Mutating a minibinder against the ferric uptake regulation protein

The target is the ferric uptake regulation protein from a Planctomycetota bacterium.

Target sequence: MEKGHNEGPLRHREVAVTFAFDKERHRQGKGSEVEIFEAYLRQKGLKLTVPRRQLLELIFDDHSHFTADQLFDRCRERDVRISKATLYRTLAILTDCKLLSAHDFGGEAKYYEHVFGHEHHDHLVCLACRKIVEFQSPDIEKLQDQAAEELGFAPIHHSLAIFGVCAACAETAEGRKVIEEGQAGPTSVSD

Starting minibinder sequence: QTQEERDYEAFLEESREVTEDVVEQVEEEYGDEIVEARQRIELHIEREGGDVDYSMTLRINLTLQ

Co-folded model of the target and the binder:
């Protein structure tokens, strides 16, 4: 006799959340990034929900690069209740409206940074420790613009990433190995 | 419509949004294991002088297999 016999173990769990309404935050518009995001959402027929607003505020309080997992951890530390699904979707929307940039720096996860309200910068990426260093060089900017114009382009924007090994890693055996392997790549020929 | 009425309506809307996000998280974490889910929402409204405080407690009781 088998039909209807499903007596596997059952488990019980309770998920409990308390939400306190912040009248002051709701009444006041915050920063230009909030206004831009809300306008973009309205154009798409979407709303600036409480989780999306909280995530936006968390992102724009910190000027560092982050992965989605790092941001999710920050949400838990700051008592921002948001699902991973909502977090990923919100990052996609923020990237689409150009409040964030997403970068593939060769690792297993994308890195995000906010671009609204800060100066243009380029990136140095350490292939050993994955440290990311921001830099800005007026001379590089000038050379890039010049090269584009000489080839008949009207430059609009660019993205420059330099992959290498940071000074600290270069002093280690692992970092020196990364340097040797990277520099021996496509320029190497058999004798 | 008074400011208190606008505040109350905003509280209800934001409570709904928080509830929806928590439900989504539960579905993400427990998904196909859920045999039954029971939801209870309590709204708390406290007036102290001329100020009104609003909060919501959400409990989701899951039976999993």
């Amino acid at each position: 006799m088998e039909k209807g016999h499903n007596e596997g173990p059952l488990r019980h769990r309770e998920v409990a959340v308390t939400f306190a309404f912040d009248k002051e935050r709701h009444r006041q518009g915050k920063g230009s990034e909030v206004e831009i995001f809300e306008a973009y959402l309205r154009q798409k027929g979407l709303k600036l929900t409480v989780p999306r607003r909280q995530l936006l505020e968390l992102i724009f309080d910190d000027h560092s690069h982050f992965t989605a997992d790092q941001l999710f951890d920050r949400c838990r530390e700051r008592d921002v209740r948001i699902s991973k699904a909502t977090l990923y979707r919100t990052l996609a929307i923020l990237t689409d409206c150009k409040l964030l940039s997403a970068h593939d720096f060769g690792g297993e996860a994308k890195y995000y940074e906010h671009v609204f309200g800060h100066e243009h910068h380029d990136h140095l990426v350490c292939l050993a420790c994955r440290k990311i260093v921001e830099f800005q060089s007026p001379d590089i900017e000038k050379l890039q613009d010049q090269a584009a114009e000489e080839l008949g382009f009207a430059p609009i924007h660019h993205s420059l990433a330099i992959f290498g090994v940071c000074a600290a890693c270069a002093e280690t055996a692992e970092g020196r190995k990364v340097i040797e392997e990277g520099q021996a790549g496509p320029t190497s020929v058999s004798d | 419509q008074t400011q208190e009425e606008r505040d109350y309506e905003a509280f209800l809307e934001e409570s709904r949004e928080v509830t929806e996000d928590v439900v989504e998280q539960v579905e993400e974490e427990y998904g196909d294991e859920i045999v039954e889910a029971r939801q209870r929402i309590e709204l708390h409204i406290e007036r102290e002088g001329g100020d009104v405080d609003y909060s919501m407690t959400l409990r989701i009781n899951l039976t999993l297999q």

Every structure and effect described here is a computed prediction, and none has been confirmed by experiment.

1. The E14D/Y54H/R59Q mutant, modelled in complex with the target, is seemingly a weaker binder than the starting design. In the starting binder, helix residue E14 lies against target F19, F21 and V50. On the binder's second strand, Y54 pairs its backbone with target F21 and rests against it, while R59 forms a salt bridge with the target's own E14. The mutant cannot be placed reliably on the target. A shorter acid, a smaller ring or the missing positive charge could each contribute, and the starting design remains the current lead.

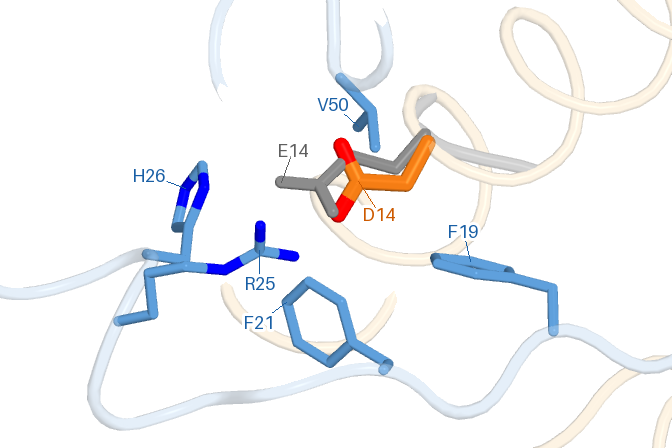
E14D, overlaid on the starting pose near target F19, F21, R25, H26 and V50, with the old side chain in gray, the new one in orange and target residues in blue. These views use one predicted model apiece and draw its polar contacts as dashes; only those that persist from model to model count as bonds in the text.

2. Mutant A10G/T19I/D21F, assessed against the target, shows a predicted gain in affinity. All three mutations lie in the helix. Binder D21 touches only target P51, whereas the new phenylalanine settles against I36, Y40, C97 and F116, a largely nonpolar patch well suited to an aromatic ring. G10 mostly gives up alanine's contact with target F21 and H26, and position 19 has no lasting contact either way. Binder E14 also leaves target V50 for R25 and S32, suggesting that the helix sits differently. The ring is a plausible source of the gain, though it is not tested alone. All three mutations are carried forward.

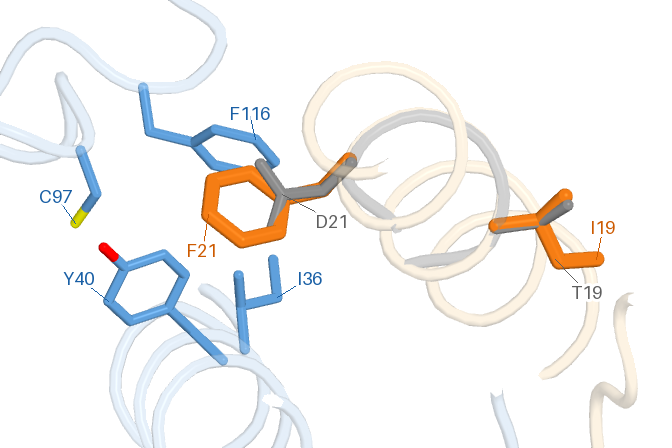
D21F and T19I with target I36, Y40, C97 and F116, the preceding binder overlaid on the mutant's pose.

3. With Y30F/S55T/R59T, predicted affinity stays about level with the current lead. Binder F30, in the helix, leans on target R13 more than the tyrosine does, and strand position 55 still only grazes the target. Farther along the strand, T59 touches target E14 but cannot keep arginine's salt bridge. That charge pair may be dispensable, or the other mutations may offset its loss. The lead is unchanged.

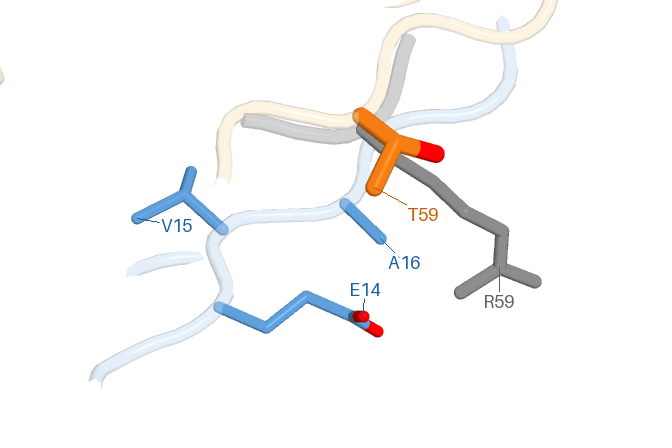
R59T beside target E14, V15 and A16.

4. The E33D mutant is seemingly no different as a binder in the model. Binder E33, at the far end of the helix, forms a salt bridge with target R11, which the shorter aspartate hardly reaches. The binder's terminal Q65 also loses its contacts with target G8 and L10. These peripheral interactions appear to matter little in this design, and E33 stays.

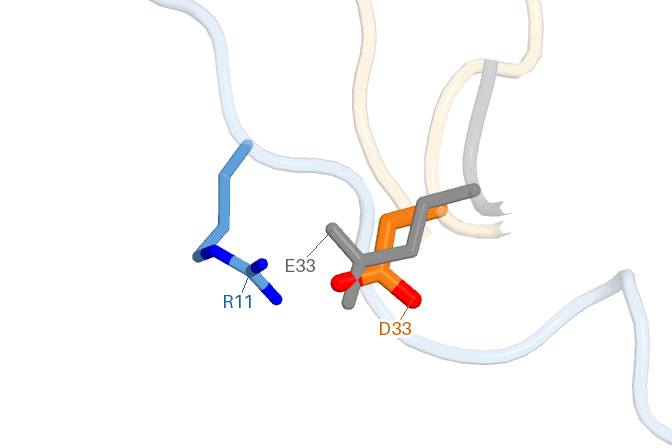
E33D beside target R11.

5. Mutant E13W/E29M/L64M shows essentially no change in predicted affinity. In the binder's helix, W13 finds no stable partner, so its large ring adds nothing visible to the interface. M29 gives up glutamate's salt bridge with target K44 and only brushes Q43. On the strand, M64 keeps the backbone pairing with target R11 while its side chain shifts from R11 to R13. Extra nonpolar surface presumably helps only where it has something to cover. None of the three is kept.

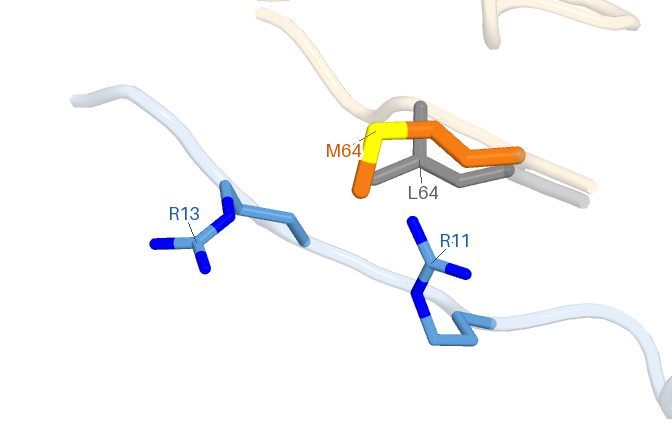
L64M with target R11 and R13.

6. Under L58Y, the current lead's predicted affinity is retained. Binder position 58 pairs with target V17 through backbone hydrogen bonds, which either residue can supply. Tyrosine adds a side-chain contact with V17, and binder Q65 trades a hydrogen bond to target G8 for one to E7. The position seems to have room for a ring without rewarding it, and leucine stays.

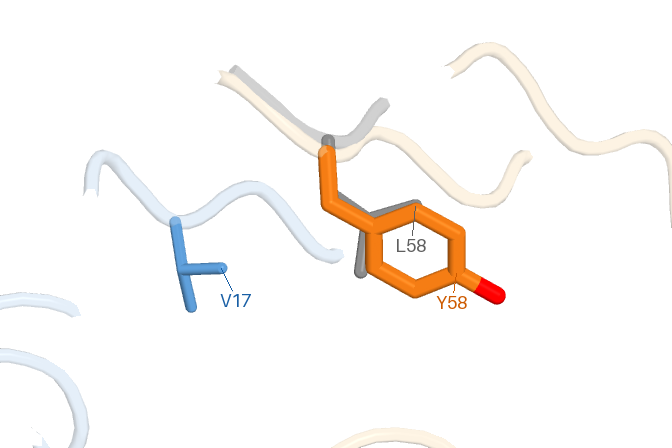
L58Y beside target V17.

7. The E14K/T57L/T63F mutant, modelled with the target, appears to be a stronger binder. Binder E14 lies against target F19, F21 and S32, with a salt bridge to R25 and a hydrogen bond to H26. Lysine keeps the packing but finds new polar partners: the backbone of target K30 and G31, and the acid of E35. This suits a long carbon chain tipped with a positive hydrogen-bond donor. On the strand, L57 remains at the fringe of target V17 and T18, and F63 keeps threonine's contact with H12 but not with L10. Binder F11 and S15 also gain contact with target F19. The three mutations share the result, and all enter the current lead.

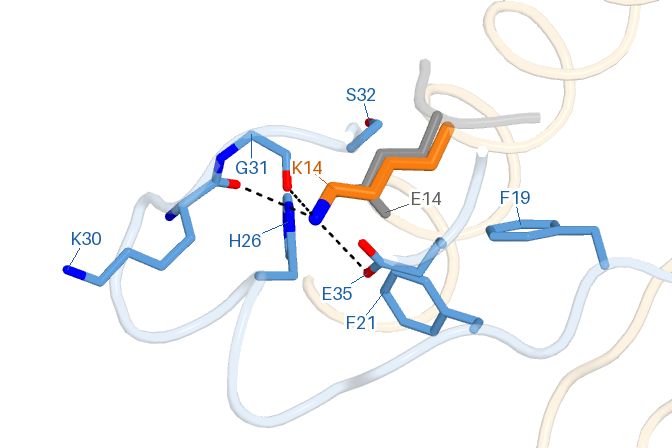
E14K among target F19, F21, H26, K30, G31, S32 and E35.

8. Mutant E28Q brings no real change in computed affinity. Binder E28, in the helix, forms a salt bridge with target K98, and the neutral glutamine makes only glancing contact. Meanwhile, binder E17 picks up target F116. Exposed salt bridges compete with water and often contribute little, which may explain why this one can be spared. The lead keeps E28.

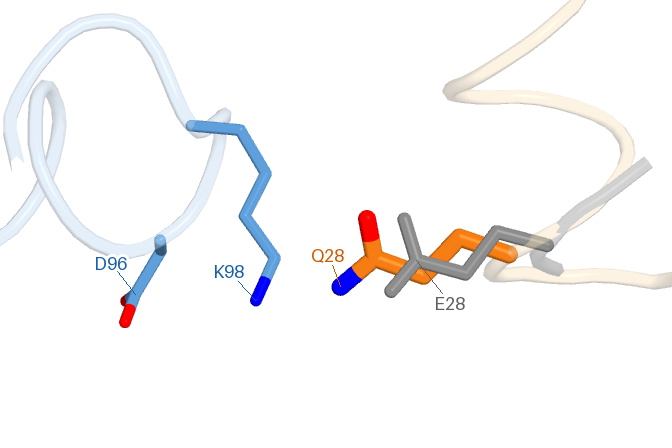
E28Q near target D96 and K98.

9. With F11L/E28D/E33Q, predicted affinity falls far below that of the current lead, and no dependable bound arrangement emerges. In the lead's helix, F11 rests on target F19 and F21, E28 pairs with K98, and E33 hardly reaches R11. Removing a ring from that aromatic cluster is a reasonable suspect, but the two accompanying mutations prevent a firm assignment. All three are discarded.

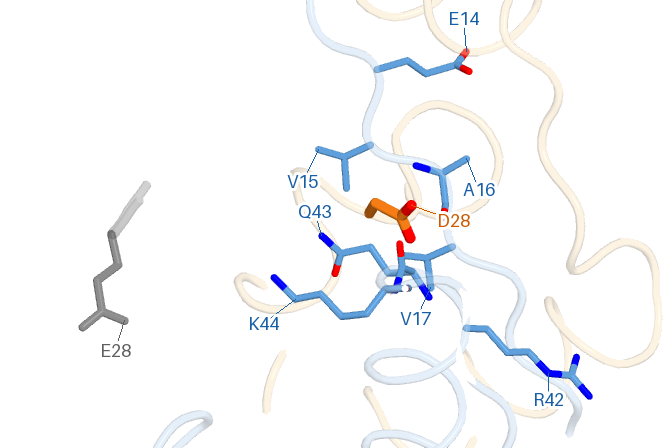
E28D overlaid on the lead's pose, with target E14 to V17 and R42 to K44.

10. The G10E mutant is seemingly a weaker binder when modelled. Binder G10, in the helix, scarcely meets target F21 and H26, whereas glutamate presses against both and hydrogen-bonds to H26. Yet one helical turn away, binder K14 loses its bonds to target K30, G31 and E35. The new side chain may crowd the lysine or draw its charge away from the target. A mutation can thus add contacts of its own while costing a neighbor more useful ones. Glycine stays.

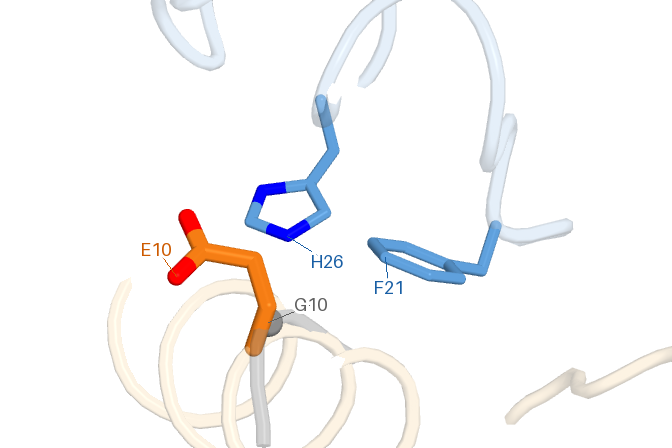
G10E beside target F21 and H26.

11. Mutant E28D/V52D/M56Q shows a large predicted loss in affinity, and its placement on the target is uncertain. In the lead, strand residue V52 makes a backbone hydrogen bond to target K23, and M56 both pairs with target F19 and lies against its ring. Aspartate is a poor strand former, and glutamine is a more polar neighbor for a phenyl ring than methionine. E28D, which shortens the helix residue facing target K98, also appears in mutant 9, so it cannot be ruled out. The lead stands.

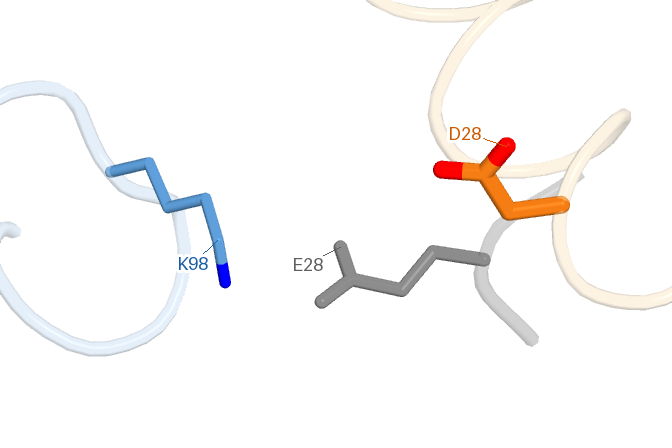
E28D near target K98, overlaid on the lead's pose.

12. Under D7Q/L57Y/L62H, predicted affinity is greatly diminished, with no reliable model of the complex. Binder D7, early in the helix, normally touches target K23 and forms a salt bridge with R27, which needs its negative charge. On the strand, L57 is marginal to the interface, while L62 pairs with target R13 and packs against it. Lost charge or a disturbed strand might be responsible, but the effects cannot be separated. None is carried forward.

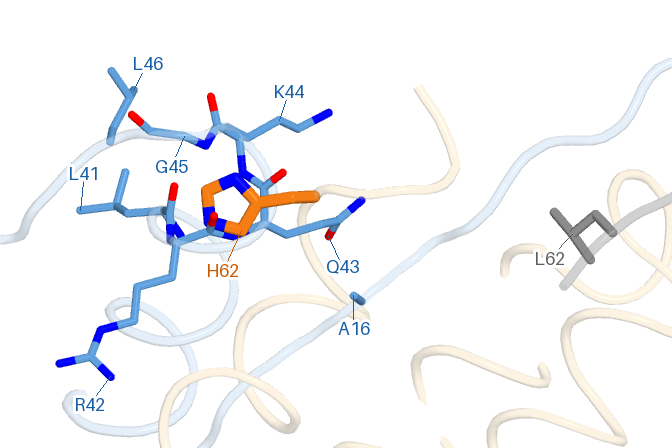
L62H overlaid on the lead's pose, with target A16 and L41 to L46.

13. The K14L/F21I/M56Y mutant, modelled in the complex, looks like a weaker binder. Binder L14 still lies against target F19, F21 and S32, but has no amine for the K30 and G31 backbone or for a salt bridge with E35. Binder I21 keeps target I36 and F116 but no longer reaches L99. On the strand, Y56 preserves both of methionine's interactions with target F19. The two helix mutations offer the more visible explanation, although this mutant isolates neither. The lead is unchanged.

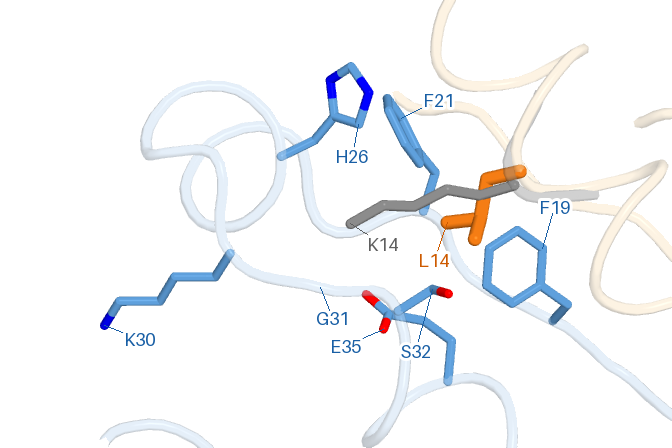
K14L among target F19, F21, H26, K30, G31, S32 and E35.

14. Mutant E33D, now made on a lead that carries K14, L57 and F63, shows a large loss in predicted affinity and no trustworthy pose. The same mutation is neutral in mutant 4, and here binder E33 only grazes target R11, so the contacts do not explain the drop. Aspartate's lower helix propensity could matter, or the prediction may simply be fragile. A mutation tolerated in one background needs checking again in the next. E33 stays.

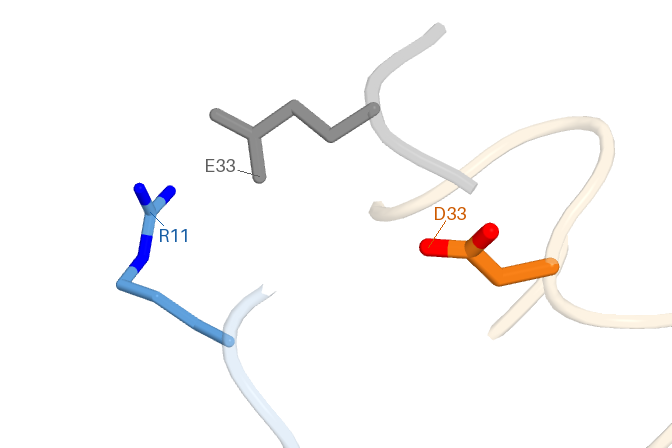
E33D near target R11, overlaid on the lead's pose.

15. With D7S/Y54M/N61H, predicted affinity drops far below the current lead's, and the model cannot settle on a binding mode. The mutations remove the acid that binder D7 offers target R27, the ring that Y54 lays against target F21 and K23, and the amide with which N61 hydrogen-bonds to target H12. Positions 7 and 54 also change in mutants 12 and 1, respectively, which hints at their importance without proving it. All three mutations are dropped.

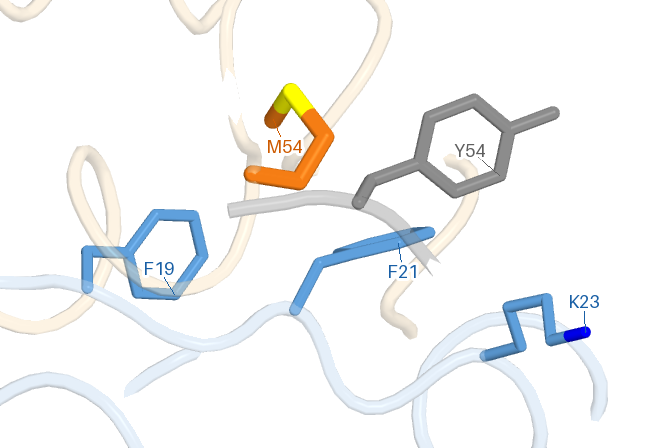
Y54M near target F19, F21 and K23, overlaid on the lead's pose.

16. The K14E mutant is seemingly a much weaker binder, and modelling gives it no convincing position on the target. Glutamate cannot donate lysine's hydrogen bonds to the backbone of target K30 and G31, and it would repel E35. Because this reversion is made alone, it supports lysine as a major contributor to the gain in mutant 7. Earlier leads do dock with glutamate here, so the severity may depend on the accompanying L57 and F63. Lysine is kept.

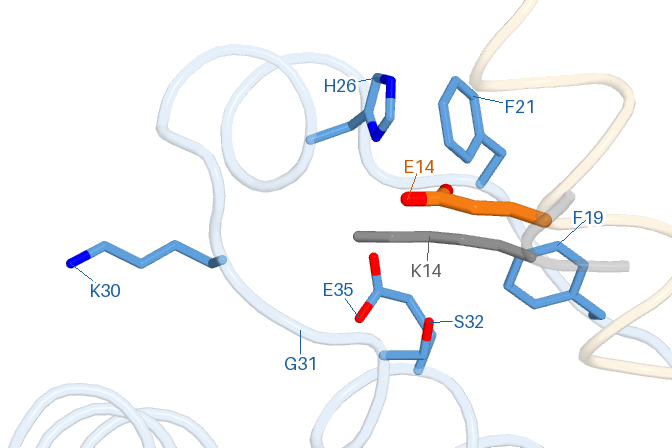
K14E overlaid on the lead's pose among target F19, F21, H26, K30, G31, S32 and E35.

17. Mutant V18A shows a large predicted gain in affinity. Binder V18, in the middle of the helix, touches only target F19, yet the smaller alanine reaches both F19 and I36. Along the same face, binder K14 gains packing with target G31, E17 with F116 and Q25 with C97, while F11 and S15 lose contact with F19. The branched valine probably holds the helix slightly off the surface, and trimming it lets the neighbors seat more closely. Alanine also favors helix formation. V18A joins the current lead.

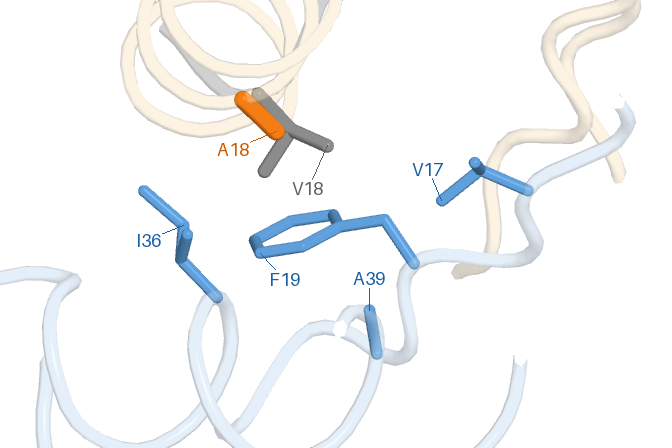
V18A with target V17, F19, I36 and A39.

18. Under K14F, predicted affinity is diminished relative to the current lead. The new ring packs against target F19, A20, F21, S32 and E35, but loses lysine's contact with H26 and its hydrogen bonds to the K30 and G31 backbone. Binder Y54 also loses touch with target K23. As with leucine in mutant 13, nonpolar bulk seems unable to replace the amine's polar interactions. The mutation is not kept.

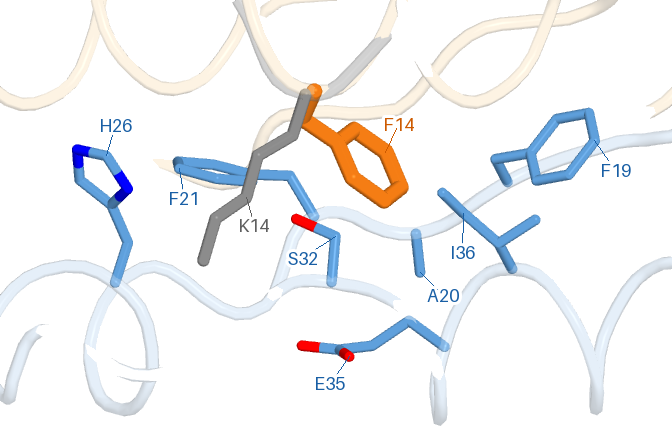
K14F among target F19, A20, F21, H26, S32, E35 and I36.

The best design overall is mutant 17, which carries A10G, E14K, A18 in place of valine, T19I, D21F, T57L and T63F. Its interface is modelled with confidence, and its predicted affinity is far above that of the starting design.

Final sequence: QTQEERDYEGFLEKSREAIEFVVEQVEEEYGDEIVEARQRIELHIEREGGDVDYSMLLRINLFLQ

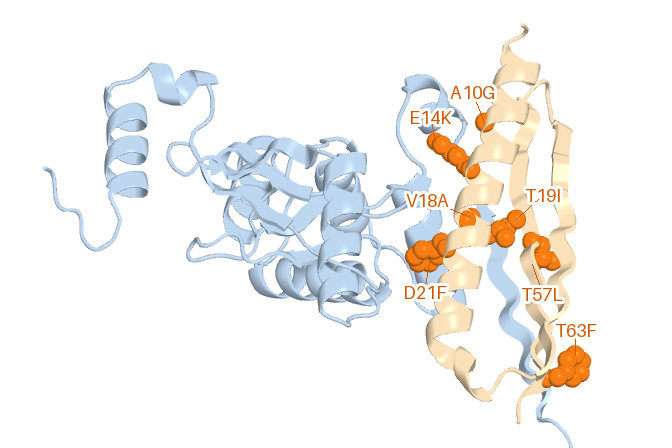
The final complex, with the target in pale blue, the binder in pale orange and the side chains that differ from the start as orange spheres.

The predictions favor a binder that grips this target with a strand and a helix. The strand pairs backbone to backbone, matching binder positions 54, 56, 58, 60, 62 and 64 to target F21, F19, V17, V15, R13 and R11. Some of its side chains can vary, as at 58 and 64. Y54 and M56 also cover the target's two phenylalanines and are prudent to keep, along with helix residues F11 and D7, although the evidence for all four comes from combined mutations.

On the helix, the clearest preferences are lysine at 14, whose chain lies on target F19 and F21 while its amine reaches the K30 and G31 backbone, and a small alanine at 18, facing target F19 and I36. Position 21 appears to suit an aromatic ring in the patch formed by target I36, Y40, C97, L99 and F116, and glycine at 10 seems to leave the lysine undisturbed.

The predictions argue against an acidic or purely nonpolar residue at 14, glutamate at 10 and the bulkier valine at 18. Outlying salt bridges can often be lost at little predicted cost, but shortening the glutamates at 28 or 33 to aspartate is a risk, for reasons the contacts leave unclear.